User: A phenylalanine lies on a helix of my target, a bacterial PIN family toxin, facing a 64-residue minibinder with two helices.

The target is: MKIVIDTNIWISYLLGSLLQDIDKKLILKEIKVVVSDEMLKELSEVSGRPKFKNIFTAKRIKELFSLLDSYAIVVLPSEKVDVCRDKKDNFLLEVALEGEADYLITGDEDILVLGSFHNTKIIRPKDFEAMLK

The starting binder is: RRRRRRRRRRRWARALARFALSYANRYGPEIEAYENGRGYGLTDEDVRIVREMRDFALRTLRSQ

Predicted structure:
């Protein structure tokens, strides 16, 4: 099973509120997460907002780095997608397409309204957590 | 193939390095205070990890 996780869901992961079992699933190779360098750039920008100063410990950030660097599938999207109004949303779909992801995990209604994109199903984080049980 | 994978991994490593540098730079004043013996909300472990992240970032970004 290959997945793409929206940047905001990674923030929720860092906060301890969602997907707390994902690290075990990745280490055991039960799930594969697809990422790109541009997604990491966005994660850096979002997590660097003033409201998060002193919220994410250095240890927590280093743990996420190690997890992604050791177990993530890194892709460079080759096809442009223009189905959503927001370029950021289209970029998530481009990553999912390039990585042949089975699921795209997001809370963004503009993406969720699509239901699916090619062979990728678009689902909410809570629904994905329920699938893992 | 392998050449494509190496290019993706190099771009990824540089993205991690930029994130690490951005994170470490946010704590520049706190690190300086810690180094001057004033303490500033960071533990010894936090300071060590932030320094490690900065050093990793500088090595990686300079290697190109």
């Amino acid at each position: 099973m290959k997945i793409v996780i929206d940047t905001n869901i990674w923030i929720s992961y860092l906060l301890g509120s969602l997907l707390q079992d994902i690290d075990k699933k990745l280490i055991l190779k039960e799930i594969k997460v697809v990422v790109s360098d541009e997604m990491l750039k966005e994660l850096s920008e979002v997590s660097g907002r003033p409201k998060f100063k002193n919220i994410f410990t250095a240890k927590r950030i280093k743990e996420l780095f190690s997890l992604l660097d050791s177990y993530a599938i890194v892709v460079l999207p080759s096809e442009k997608v223009d189905v959503c109004r927001d370029k950021k949303d289209n970029f998530l779909l481009e990553v999912a397409l390039e990585g042949e992801a089975d699921y795209l995990i997001t809370g963004d209604e503009d993406i969720l309204v699509l239901g699916s994109f090619h062979n990728t199903k678009i689902i909410r984080p809570k629904d994905f957590e329920a699938m893992l049980k | 193939r392998r050449r494509r994978r190496r290019r993706r991994r190099r771009r990824w490593a540089r993205a991690l390095a930029r994130f690490a540098l951005s994170y470490a730079n946010r704590y520049g004043p706190e690190i300086e205070a810690y180094e001057n013996g004033r303490g500033y909300g960071l533990t010894d472990e936090d300071v060590r990890i932030v320094r490690e992240m900065r050093d990793f970032a500088l090595r990686t970004l300079r290697s190109q």

Reply: That is the target's F65. Every structure and binding effect discussed here is computed, not measured.

User: All swaps are in the binder. Its R26 hydrogen-bonds to the target's S47 and K53 and touches G48; its I49 rests against A58, K59 and K62. How would R26->K + I49->V change predicted engagement?

Reply: It greatly weakens predicted engagement, and no reliable complex emerges. Lysine may miss arginine's reach and hydrogen-bonding options, while valine covers less surface.

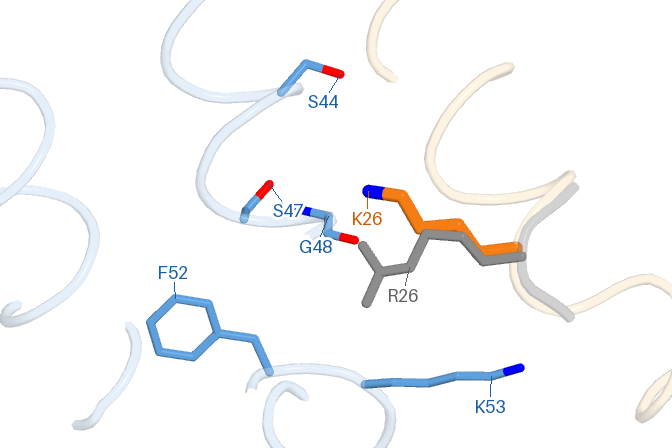
R26->K near target S47, G48 and K53, with the old side chain gray, the new one orange and target residues blue. Dashes in these pictures mark polar contacts in a single prediction; the description keeps to bonds found in a majority of the models.

User: Binder Y27 leans on target K53 and hydrogen-bonds to N54's backbone. Is Y27->H + I49->Y harmful or helpful?

Reply: Very harmful in the prediction, which finds no dependable placement. Histidine may fall short of N54, or tyrosine may crowd I49's patch.

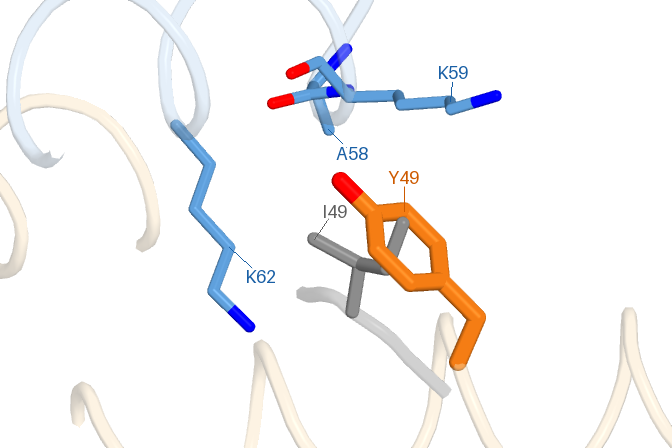
I49->Y near target A58, K59 and K62.

User: At those same positions, after Y27->L + I49->V, is the design predicted to bind more or less avidly?

Reply: Less avidly, the prediction suggests. L27 only grazes target N54, V49 loses K59, and binder R8 and R26 lose hydrogen bonds. Leucine lacks tyrosine's hydroxyl, which may matter. Since a complex still forms with V49, lysine at 26 looks the likelier cause of the earlier collapse.

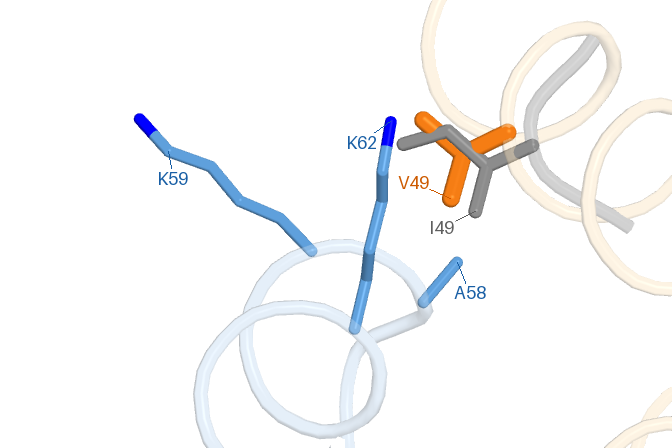
I49->V near target A58, K59 and K62.

User: Binder F19 nestles among target L40, L43, S44 and F65, and binder E52 pairs with K62. With F19->S + E52->K, is modelled binding tightened or loosened?

Reply: Greatly loosened, by the look of the model, with no convincing arrangement. Serine probably leaves a greasy hollow empty, and lysine puts positive charge beside K62.

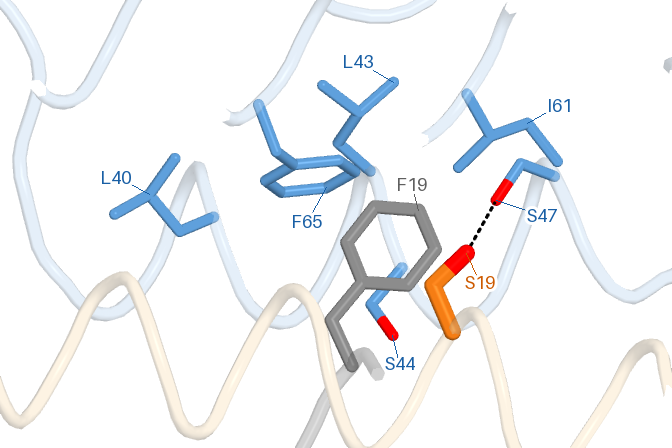
F19->S near target L40, L43, S44 and F65.

User: Binder R9 forms a salt bridge with target D69, and binder E30 with K53. Is R9->E + E30->Y expected to make a stronger or weaker binder?

Reply: A far weaker one in the prediction, with no settled position. Both charge pairs are removed, and glutamate may repel D69.

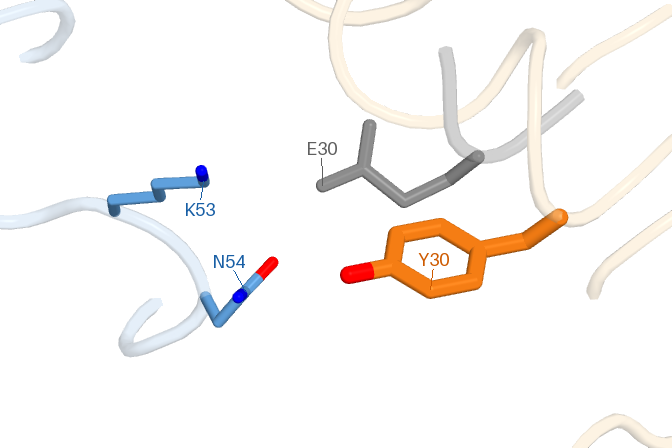
E30->Y near target K53 and N54.

User: Binder L16 touches target L40, F65 and D69. Is L16->N + E52->R, which also replaces K62's partner, tolerated without loss of computed affinity?

Reply: No, predicted affinity falls sharply and the placement becomes uncertain. Asparagine may be too short and polar to cover F65, and arginine may repel K62.

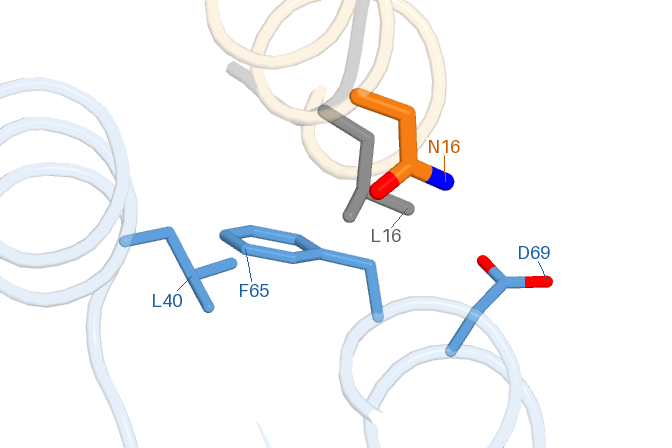
L16->N near target L40, F65 and D69.

User: Binder A15 sits against target D37 and L40, and A20 against F65. How would A15->T + A20->G change modelled engagement?

Reply: It weakens predicted engagement. T15 gains a hydrogen bond to D37, but target F65 loses binder positions 19, 20 and 53 while gaining binder F56. Disturbed packing plausibly outweighs the new bond, and glycine also tends to destabilize helices.

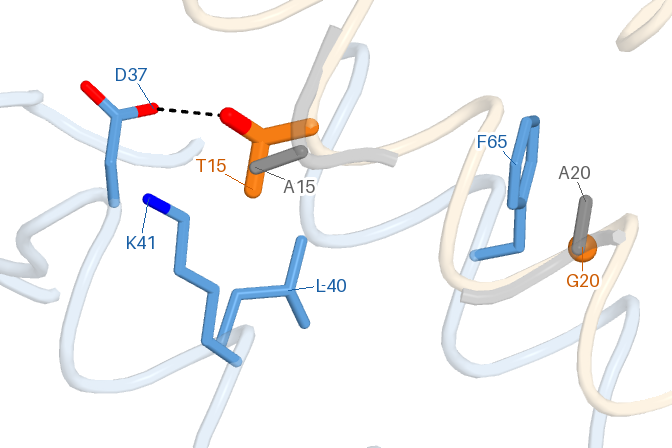
A15->T + A20->G near target D37, L40 and F65.

User: Binder A20 and M53 both touch target F65. Is A20->L + M53->F harmful or helpful?

Reply: Helpful, by prediction, so this becomes the best design so far. F53 lies against target A58, I61 and K62, L20 brushes I61, and binder F19 now reaches I61 too, although binder W12 and L16 shed some contacts. The larger hydrophobic pair probably fills the space around I61 better.

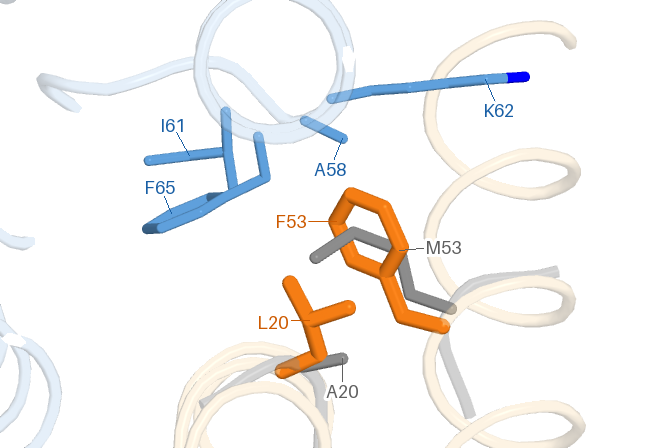
A20->L + M53->F near target A58, I61, K62 and F65.

User: Binder Y23 hydrogen-bonds to the backbone of target F56 and A58 and touches I61; D46 skims T57, A58 and K59. After Y23->N + D46->S, is predicted binding more or less avid?

Reply: Much less avid, it seems from the model, and no credible complex forms. Asparagine probably cannot reach those backbone groups or cover I61, though D46 may contribute too.

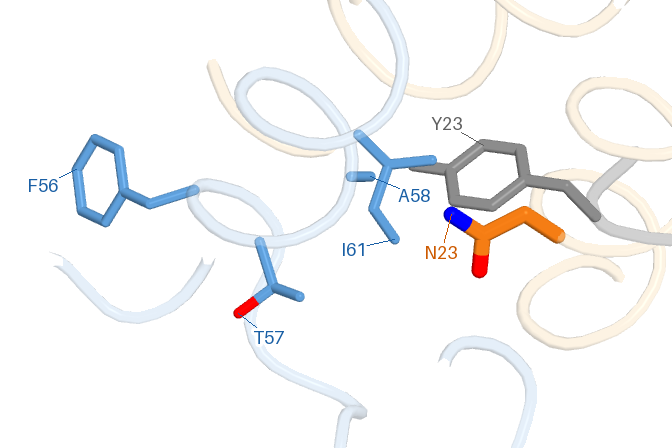
Y23->N near target F56, A58 and I61.

User: Binder L16 now touches just target F65, while I49 still meets A58, K59 and K62. With L16->Y + I49->M, is computed binding tightened or loosened?

Reply: Greatly loosened in the prediction, which cannot place the binder reliably. A rigid ring may crowd F65, or methionine may fit less snugly than isoleucine.

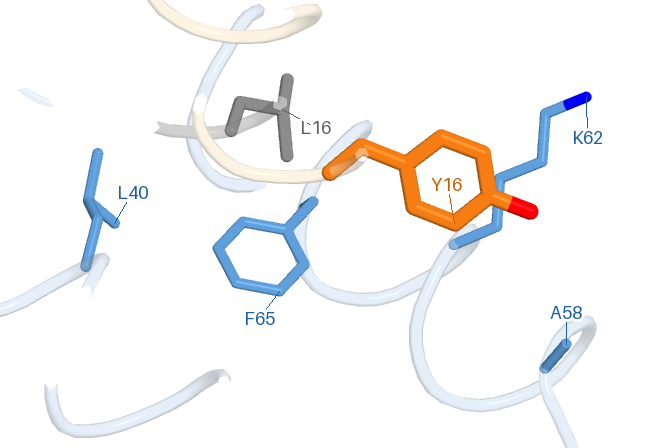
L16->Y near target L40, K62 and F65.

User: Binder A15 abuts target D37 and L40, and L20 grazes I61. Is the A15->W + L20->I variant expected to be stronger or weaker than the best design so far?

Reply: It is predicted to be far weaker, with no trustworthy arrangement. Tryptophan probably overfills alanine's tight space, though isoleucine's branching could also interfere.

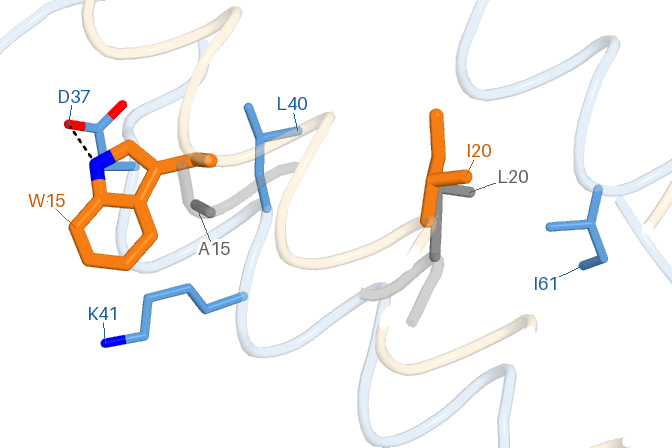
A15->W + L20->I near target D37, L40 and I61.

User: Binder R9 holds target D69 by charge and hydrogen bonding, and F53 covers A58, I61 and K62. Is R9->H + F53->E tolerated?

Reply: No, much of the predicted affinity is lost, along with any clear binding position. Histidine is short and mostly uncharged, and glutamate likely suits the nonpolar patch poorly.

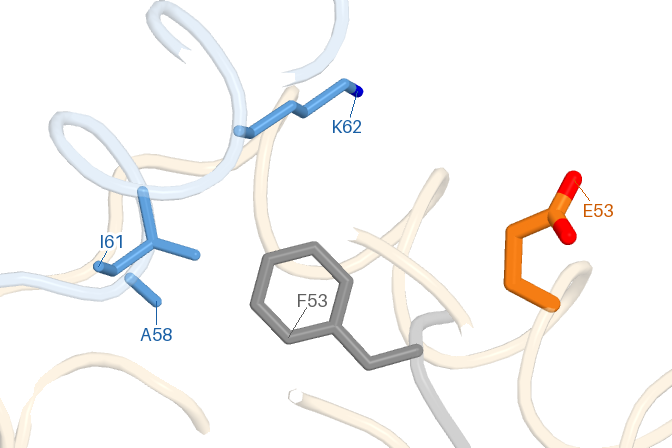
F53->E near target A58, I61 and K62, with the variant laid onto the earlier design's pose.

User: Binder F19 contacts target L43, S44, I61 and F65, and D46 lightly touches T57 through K59. How would F19->Y + D46->E change computed engagement?

Reply: It leaves predicted engagement about unchanged, so neither swap is kept. Y19 gains a hydrogen bond to target S47 but loses I61, perhaps an even trade. E46 stays peripheral.

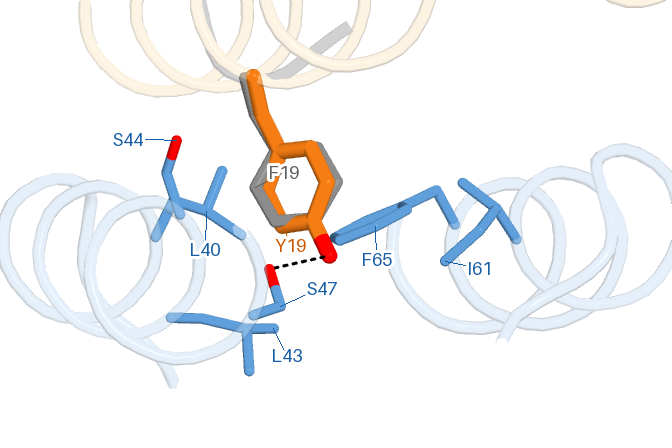
F19->Y near target L43, S47, I61 and F65.

User: Binder S22 skims target S44, E52 pairs with K62, and F53 covers A58, I61 and K62. Is S22->Y + E52->R + F53->L harmful or helpful?

Reply: Very harmful, the model suggests, and no reliable complex remains. Every design with a positive residue at binder position 52 has fared this way, consistent with repulsion from K62, but other swaps always accompany it.

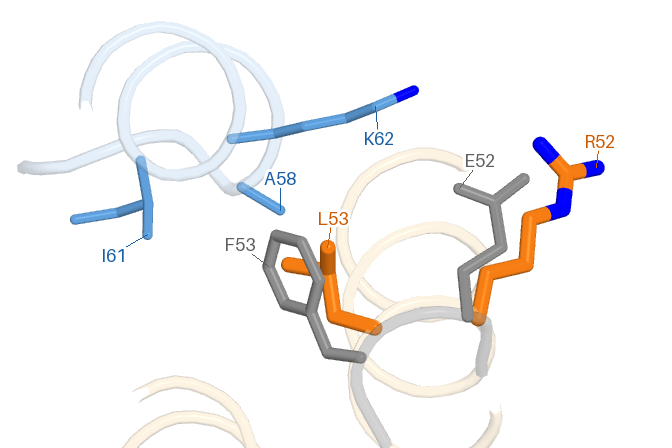
E52->R + F53->L near target A58, I61 and K62.

User: Binder R1 has no lasting target contact, and L16 rests on F65. After R1->G + L16->K, is modelled binding more or less avid?

Reply: More avid, the prediction suggests, making this the best design so far. K16 keeps target F65 and forms a salt bridge with D69. Its slim chain can apparently cover the ring while delivering a charge, which neither asparagine nor tyrosine offers. G1 stays out of contact, but binder R4 gains target E98 and L20 meets F65.

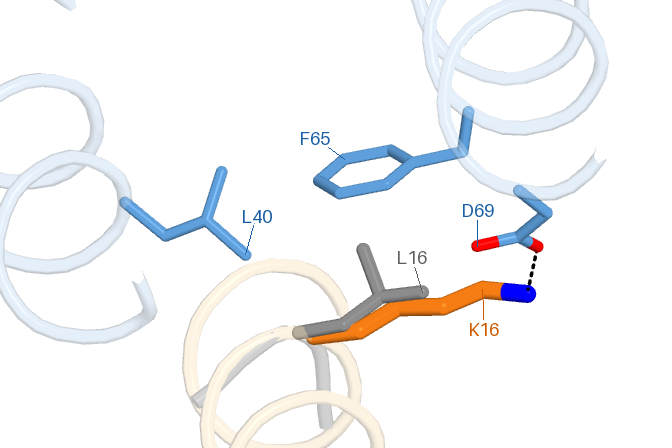
L16->K near target L40, F65 and D69.

User: Binder R18 and D55 make no persistent target contact, and V50 grazes A58. With R18->E + V50->I + D55->T, is predicted binding tightened or loosened?

Reply: Tightened, by the look of the prediction, and all three are carried forward. I50 settles against target A58, E18 brushes K41, and T55 remains out of contact. Binder R11 gains a salt bridge to E38, while R7 and R8 gain L76 and V74. Fuller packing and better charge matching may both help.

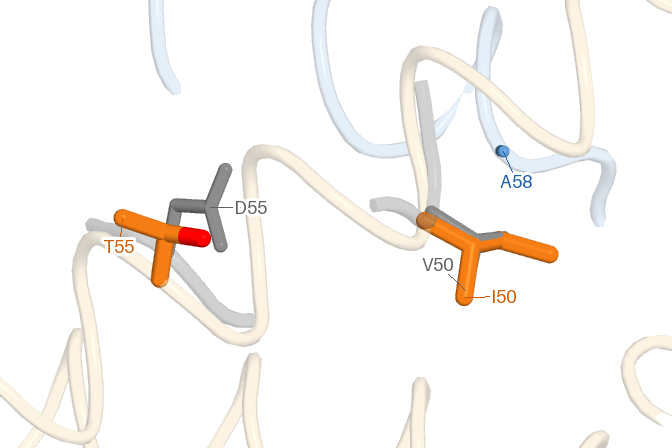
V50->I + D55->T, with target A58.

User: Binder F19 still meets target L43, S44, I61 and F65, with D46 skimming T57 and A58. Is F19->W + D46->M expected to give a stronger or weaker binder?

Reply: A far weaker one, by prediction. W19 loses L43, M46 leaves the target, and binder R4, R8 and R26 lose polar links. The larger ring may sit badly enough to shift the whole helix, though methionine could share the blame.

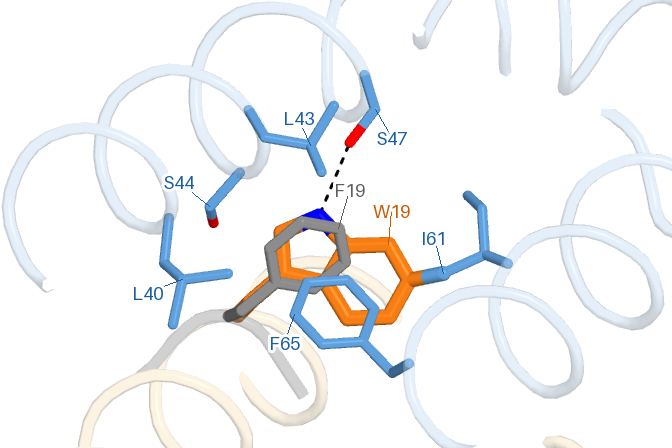
F19->W near target L43, S44, I61 and F65.

User: Binder G28 and A57 have no stable target contact, while F53 covers A58, I61 and K62. Is G28->A + F53->L + A57->G tolerated?

Reply: Yes, with predicted affinity about unchanged, so the best design so far stands. L53 touches the same residues only lightly, and the other two stay clear. Binder R4 trades target E98 for P77 and S78, and W12 loses its bond to D69. The contacts do not explain why this costs so little.

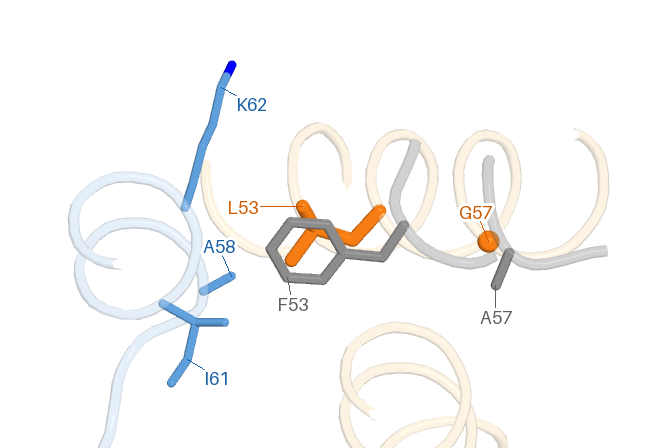
F53->L + A57->G near target A58, I61 and K62.

User: Which design is best overall?

Reply: The one carrying R1->G + L16->K + R18->E + A20->L + V50->I + M53->F + D55->T, predicted to bind far better than the start, with a confidently modelled interface.

Its sequence is: GRRRRRRRRRRWARAKAEFLLSYANRYGPEIEAYENGRGYGLTDEDVRIIREFRTFALRTLRSQ

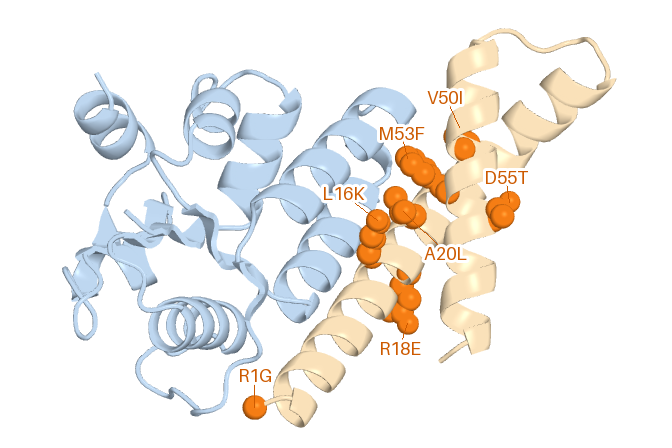
The final complex, with the target pale blue, the binder pale orange and side chains that differ from the start as orange spheres.

User: What does this target want from a binder?

Reply: The predictions favor a hydrophobic core around target I61 and F65: phenylalanine or tyrosine at binder position 19, leucine at 20, and phenylalanine or possibly leucine at 53. Isoleucines at 49 and 50 cover target A58, and position 15 seems best kept small. Binder W12 lies against target V35, L40, L68 and V74, though no swap tests it.

Around that core, they favor binder Y23, R26 and Y27, whose long side chains can reach the target's backbone, and complementary charges: binder K16 for target D69, R11 for D37 and E38, E30 for K53, and E52 for K62.

Since swaps come in groups, individual effects remain inferences. Still, the predictions argue against serine or tryptophan at binder position 19, bulk at 15, shorter side chains at 23, 26 and 27, positive charge at 52, and negative charge at 9 or 53.